Designing a minibinder for a Solanum NB-ARC domain

The surface this binder covers on its target, an NB-ARC domain-containing protein from Solanum, spans an N-terminal loop, a helical stretch and neighbouring strands. It mixes hydrophobic side chains with lysine and arginine, and the 79-residue binder meets it mainly with two helices. All structures are computed, and every statement about binding comes from a prediction rather than an experiment.

Target sequence: MGGLGKTTLARKLYISPNIASSFPTHAWICVSQEYNKMDLLKTIIKSIQGCTKETLDLLERMAERDLEIYHHDLLKERKYLVVVDDVWHREAWESLKRAFPDSKNGSRVIITT

Starting binder: MKKYRFRPKDSSINYFVYVEKISDDKVQMIIKKEGSDEELSNEIYSKEEAEDVIELLFEEAGNNEESFNLIIDLLNMIQ

This is the structural model for those sequences.
Amino acid sequence: MGGLGKTTLARKLYISPNIASSFPTHAWICVSQEYNKMDLLKTIIKSIQGCTKETLDLLERMAERDLEIYHHDLLKERKYLVVVDDVWHREAWESLKRAFPDSKNGSRVIITT
Amino acid sequence: MKKYRFRPKDSSINYFVYVEKISDDKVQMIIKKEGSDEELSNEIYSKEEAEDVIELLFEEAGNNEESFNLIIDLLNMIQ
């Protein structure tokens, strides 16, 4: 193993107090080998809004398109940093990224492979 | 090339850092001192070398957003 590795670097950066103050909305999501877009989006939303019964009930009623829109609107107008860890396929990220707004406010997504 | 203002911790000096992914496994980085046209550094790094550079930049970065944006964007370039 050469340097720290990409996941280790992302984690050091993510836990930094400076990053927490720069990105008030932040989440770390680990993608399993069994990519599931709806599960990933729900996990991000729960990380941001919390796991209240209201949130859980709402998310379980949504179809995929509704969930994409909800996720997009939730992050709109927020300055966010989301880490998507252990991405096996570019196609998975291409599909998932439609749910992330381009807010042009310095928000960032980190992908690790 | 994307341009970033990088400020080391405990420093009043800013640097302009220019970065570009030039191939699947190579990143170019040019560093200039703010207010100077002189290139302090112009290097092409492999992915493995870039990992080490990112770690050094993170250790040296002051508390400012552009320095962290540089680090984040570099990390994404070497995926």

Codes such as K6 always denote target residues, while binder residues are given by position. Each variant is made from and compared with the reference, the best design so far.

What happens with E to R at position 51, E to L at position 55 and F to I at position 68? Predicted affinity falls. In the reference, glutamate 51 forms a salt bridge with K6, glutamate 55 rests against L4 and L9, and phenylalanine 68 lies on N18 and I19. The variant cannot be placed reliably, but losing two acids beside a lysine-bearing helix is a plausible cost.

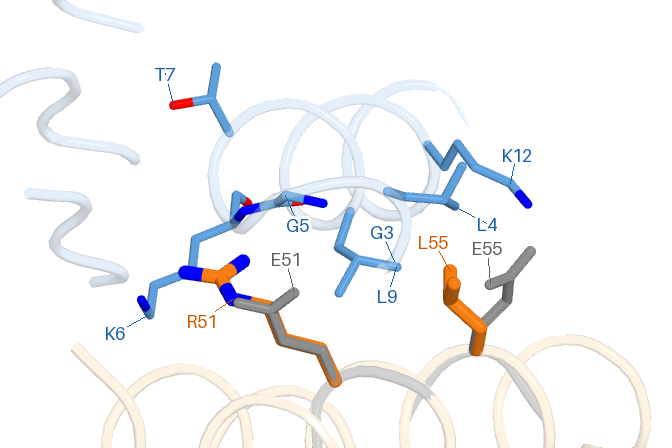
E to R at position 51 and E to L at position 55, overlaid on the earlier design's pose near K6, L9 and K12, with old side chains gray, new ones orange and target residues blue. Each close-up shows one of several predicted models, with close polar atoms joined by dashes; the discussion ignores those that don't recur across predictions.

How about F to Y at position 68 with N to L at position 69, both in the second helix? This variant is predicted to bind more tightly and becomes the reference. Tyrosine keeps the ring against N18 and I19 and adds a hydrogen bond to N18, while leucine touches G106 as well as R108. Either could contribute, and the gain comes although position 51 loses its salt bridge to K6.

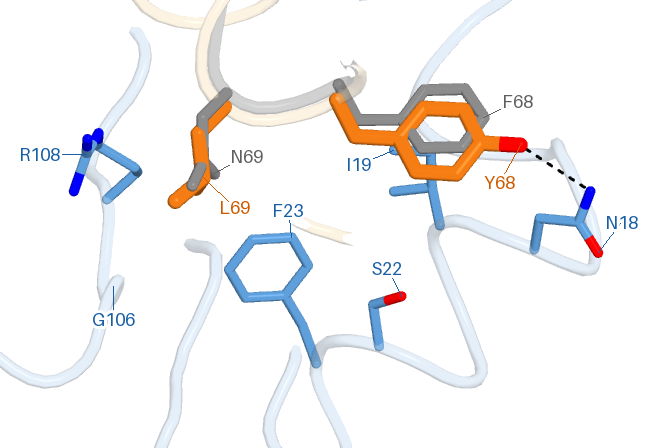
F to Y at position 68 and N to L at position 69, with N18, I19, G106 and R108.

What follows from I to F at position 54, I to V at position 72 and D to L at position 73? Predicted binding is sharply reduced. Position 54 only grazes L9 in the reference, but isoleucine 72 sits among L13, F23, R108 and I110, and aspartate 73 pairs with R108. With no trustworthy model of the variant, lost hydrophobic bulk and lost charge are only suspects.

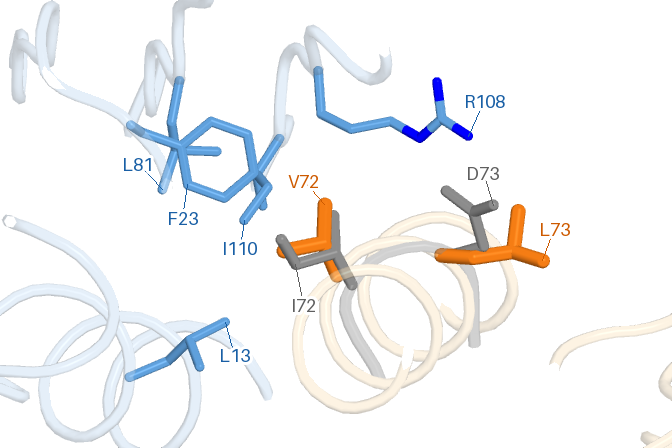
I to V at position 72 and D to L at position 73, with L13, F23, R108 and I110.

Next, what of F to Y at position 6 and E to D at position 55? The pair outperforms the reference in silico and is carried forward. Position 6, in a strand, makes no lasting target contact either way. The shorter acid at 55 keeps a salt bridge with K12 and touches L9 in place of L4. Meanwhile glutamate 59 also pairs with K12, phenylalanine 58 reaches I19 and leucine 69 reaches F23, suggesting a closer overall fit.

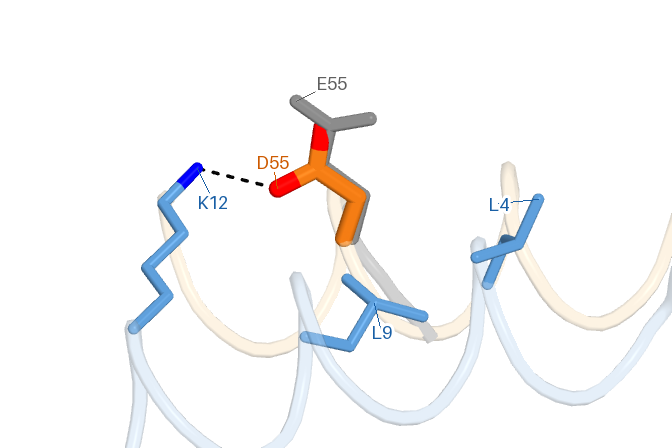
E to D at position 55, with L4, L9 and K12.

How does the second helix respond to E to S at position 65, I to V at position 71 and N to A at position 76? Predicted affinity drops steeply. Serine offers K79 a hydrogen bond in place of a salt bridge, and valine still touches L13. Alanine cannot keep asparagine's hydrogen bond to the V109 backbone. Weakened polar anchors at both ends of the helix may explain the fall.

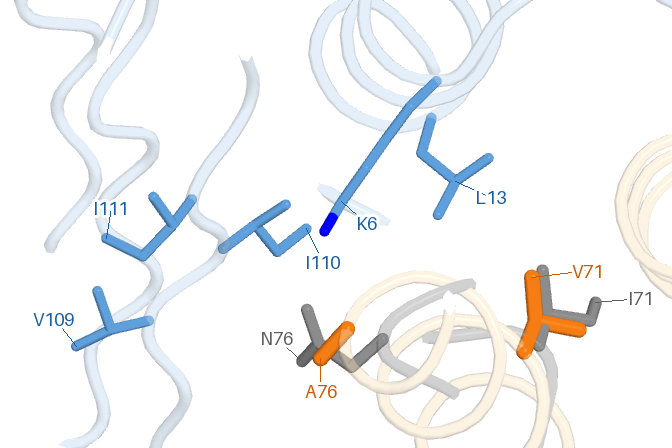
N to A at position 76 and I to V at position 71, with L13 and V109.

What about E to G at position 51 with Y to H at position 68? The variant is predicted to bind more weakly. Glycine, lacking a side chain, gives up G5 and scarcely reaches L9. Histidine stays against N18 and I19 but hydrogen-bonds to S22 instead of N18. Leucine 75 also loses its hold on K6, so the cost may be spread across the interface.

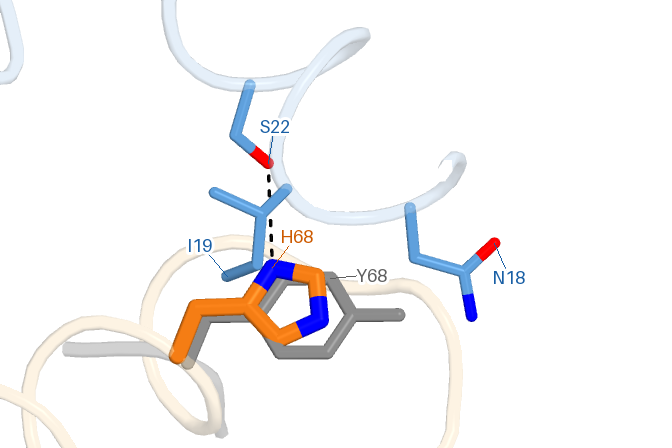
Y to H at position 68, with N18, I19 and S22.

And E to K at position 51 with I to V at position 72? This pair underperforms by a wide margin in silico. Lysine keeps L9 but loses G5, and brings positive charge to a helix facing K6 and K12. The smaller valine retains R108 and I110 but trades F23 for L13, perhaps filling the hydrophobic patch less well.

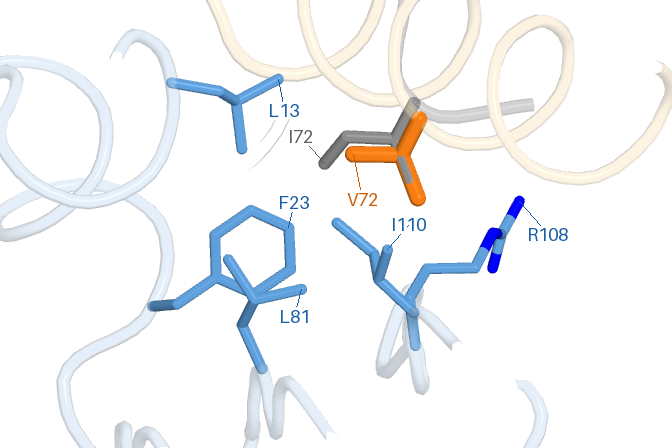
I to V at position 72, with L13, F23, R108 and I110.

What comes of D to E at position 55 and N to Y at position 63? Predicted binding is reduced. Glutamate keeps the K12 salt bridge and regains L4, while tyrosine, in the loop between the helices, stays on N18 and hydrogen-bonds to S21. However, the contacts recently gained by positions 58, 59 and 69 disappear, which may outweigh these additions.

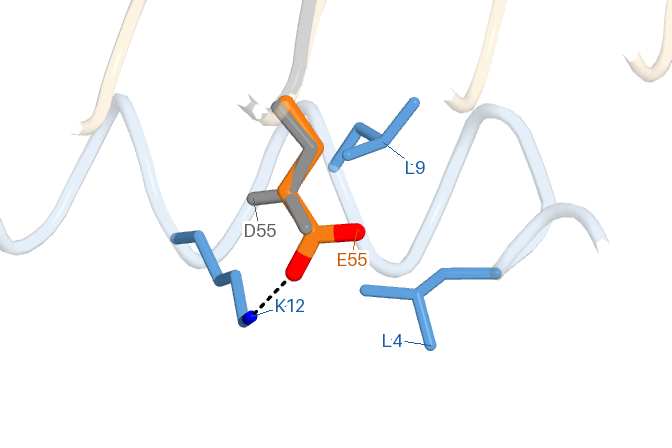
D to E at position 55, with L4, L9 and K12.

Now, what of I to L at position 22, E to K at position 43 and Q to N at position 79? Predicted affinity rises, and this becomes the reference. The strand positions 22 and 43 have no persistent target contact before or after, and the shorter terminal residue only brushes K6, which glutamine lay against. The backbone of isoleucine 78 gains a hydrogen bond to K6, but otherwise the contacts explain little.

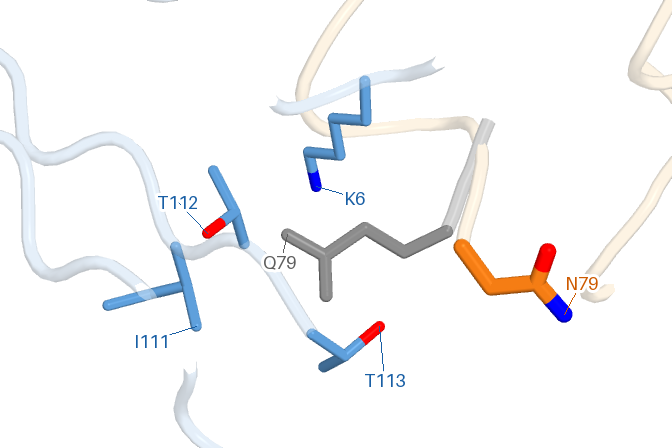
Q to N at position 79, with K6, I111 and T113.

How do D to E at position 73 and I to S at position 78 fare? The variant is predicted to bind far more weakly. Despite keeping the charge, glutamate loses aspartate's salt bridge to R108, which suggests that side-chain length matters here. Serine 78 loses the backbone hydrogen bond to K6, and packing at positions 51, 58 and 69 thins.

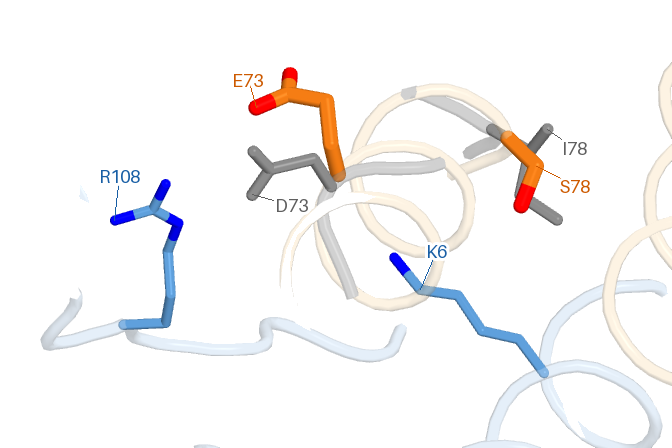
I to S at position 78 and D to E at position 73, with K6 and R108.

What results from E to K at position 51, E to Y at position 65 and I to V at position 78? Predicted affinity falls a long way. In this reference, glutamate 51 nestles against G3, G5 and L9 and hydrogen-bonds to the G5 backbone, glutamate 65 pairs with K79, and position 78 bonds to K6. The variant's placement is too uncertain to read, though removing two acids from a basic surface probably hurts.

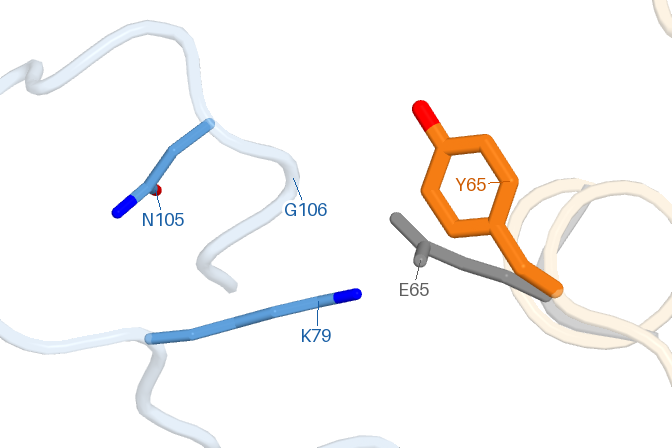
E to Y at position 65, overlaid on the earlier design's pose, with K79, N105 and G106.

What about E to T at position 51 with I to L at position 71? The variant underperforms in silico. Threonine touches L4 and L9 but loses G3 and the hydrogen bond to G5. Leucine meets L13 just as isoleucine does, so the clearer local change is at 51, although neither replacement is tested alone.

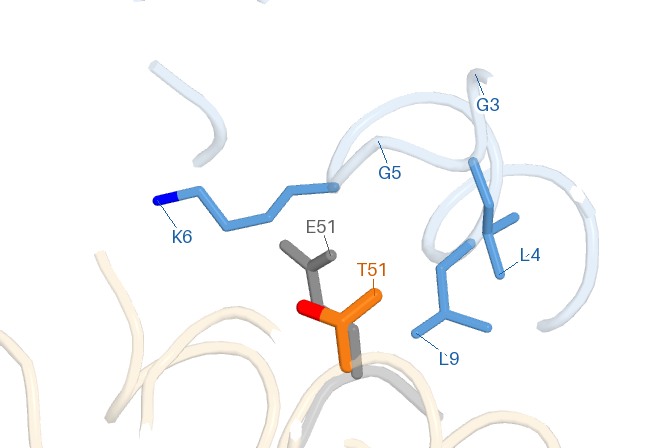
E to T at position 51, with G3, L4, G5 and L9.

How does the first helix take D to H at position 55 and F to V at position 58? Predicted binding is greatly reduced. Histidine turns the K12 salt bridge into a hydrogen bond. Phenylalanine spans K12, L13, S16 and I19, whereas valine reaches only K12. Glutamate 51 also leaves G3 and G5, as though the helix loses its seating.

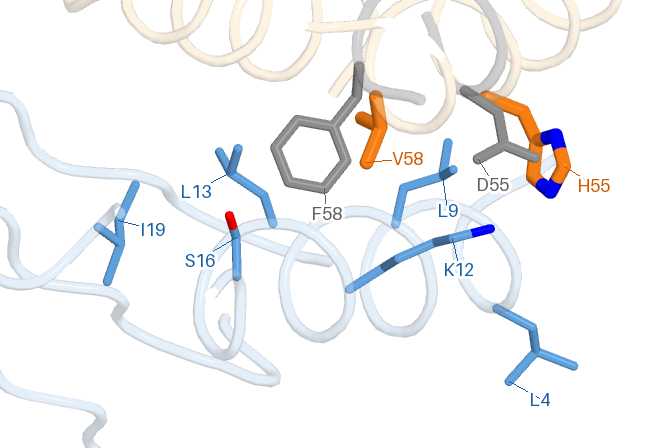
F to V at position 58 and D to H at position 55, with K12, L13, S16 and I19.

And E to N at position 51 with D to I at position 55? This variant is predicted to bind much more weakly. Asparagine abandons the glycine-rich loop and only skims K6, while isoleucine cannot pair with K12 and hardly meets L9. Neutral side chains appear to be poor substitutes for this pair of acids.

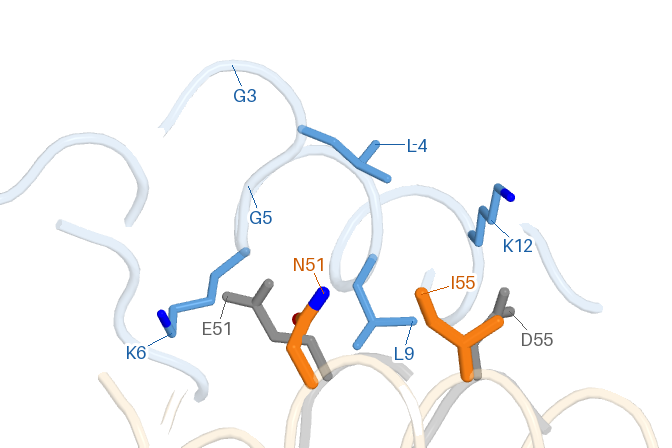
E to N at position 51 and D to I at position 55, with G5, K6, L9 and K12.

What happens with F to Y at position 58 and I to V at position 71? Predicted affinity falls sharply. Tyrosine adds a hydrogen bond to the K12 backbone but loses I19, and glutamate 51 loses its bond to G5. Valine still touches L13, with less bulk. An extra hydrogen bond may not compensate for looser hydrophobic packing.

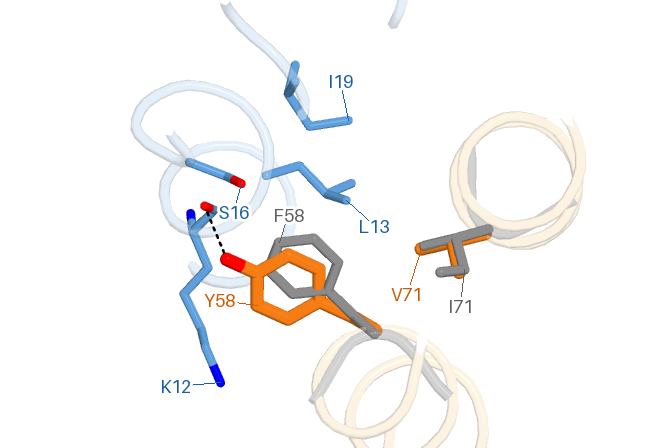
F to Y at position 58 and I to V at position 71, with K12, L13, S16 and I19.

What of E to F at position 48, D to E at position 55 and N to D at position 79? Predicted binding is essentially unchanged, and the reference stays. Position 48 remains marginal, near G3. Glutamate 55 reproduces aspartate's contacts with L4, L9 and K12, so either acid seems workable. A new salt bridge from aspartate 79 to R90 may offset lost contacts with G3 and I19.

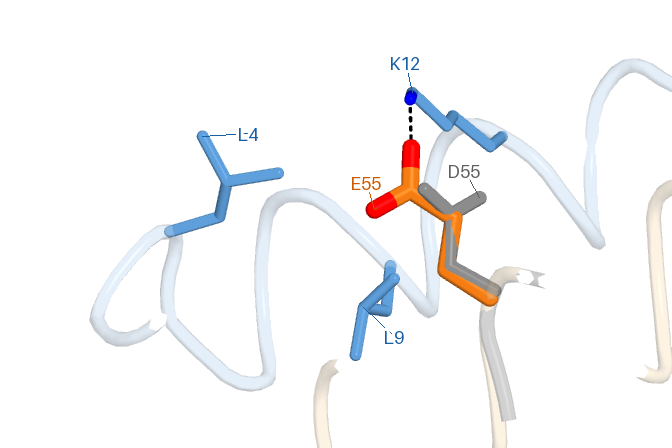
D to E at position 55, with L4, L9 and K12.

How do E to I at position 65, L to S at position 69 and I to F at position 78 compare? Predicted binding is reduced. Isoleucine touches F23, K79 and G106 but cannot form the K79 salt bridge. Serine hydrogen-bonds to R108 while giving up leucine's packing, and phenylalanine preserves the backbone bond to K6. Tyrosine 68 also loses its hydrogen bond to N18, so several losses may add up.

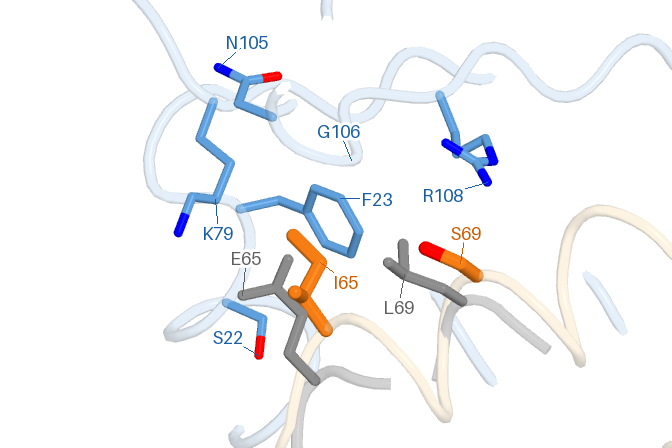
E to I at position 65 and L to S at position 69, with F23, K79, G106 and R108.

The best design is therefore the standing reference, which has a confidently modelled interface and is predicted to bind far more tightly than the start. It carries Y at positions 6 and 68, L at 22 and 69, K at 43, D at 55 and N at 79.

Final binder: MKKYRYRPKDSSINYFVYVEKLSDDKVQMIIKKEGSDEELSNKIYSKEEAEDVIDLLFEEAGNNEESYLLIIDLLNMIN

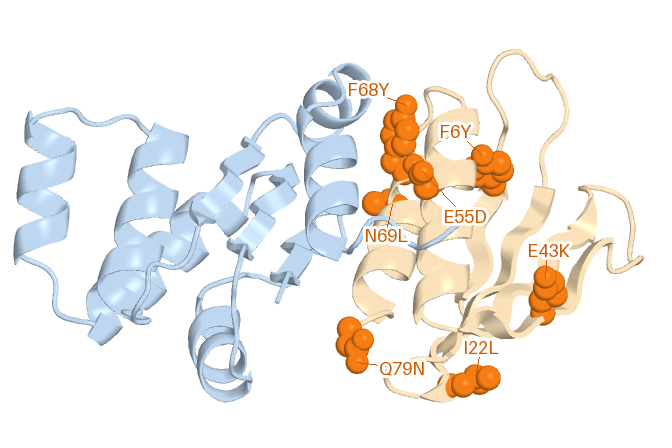
The final complex, with the target pale blue, the binder pale orange and side chains that differ from the start as orange spheres.

Because replacements come in groups, the lessons for single positions are inferences. The predictions favor a hydrophobic centre: phenylalanine 58 across L13 and I19, isoleucine 71 on L13, leucine 69 and isoleucine 72 against F23, and leucine 75 against L9, A10 and I110. Around it they favor glutamate 51 at the glycine-rich loop, an acid at 55 for K12, glutamate 65 for K79 and aspartate 73 for R108. Tyrosine 68 bonding to N18, asparagine 76 to the V109 backbone and the backbone of 78 to K6 complete the site. They disfavor neutralizing or reversing those acids, lengthening 73, shrinking 58, 71 or 72 to valine, and trading hydrophobic contact for an extra hydrogen bond.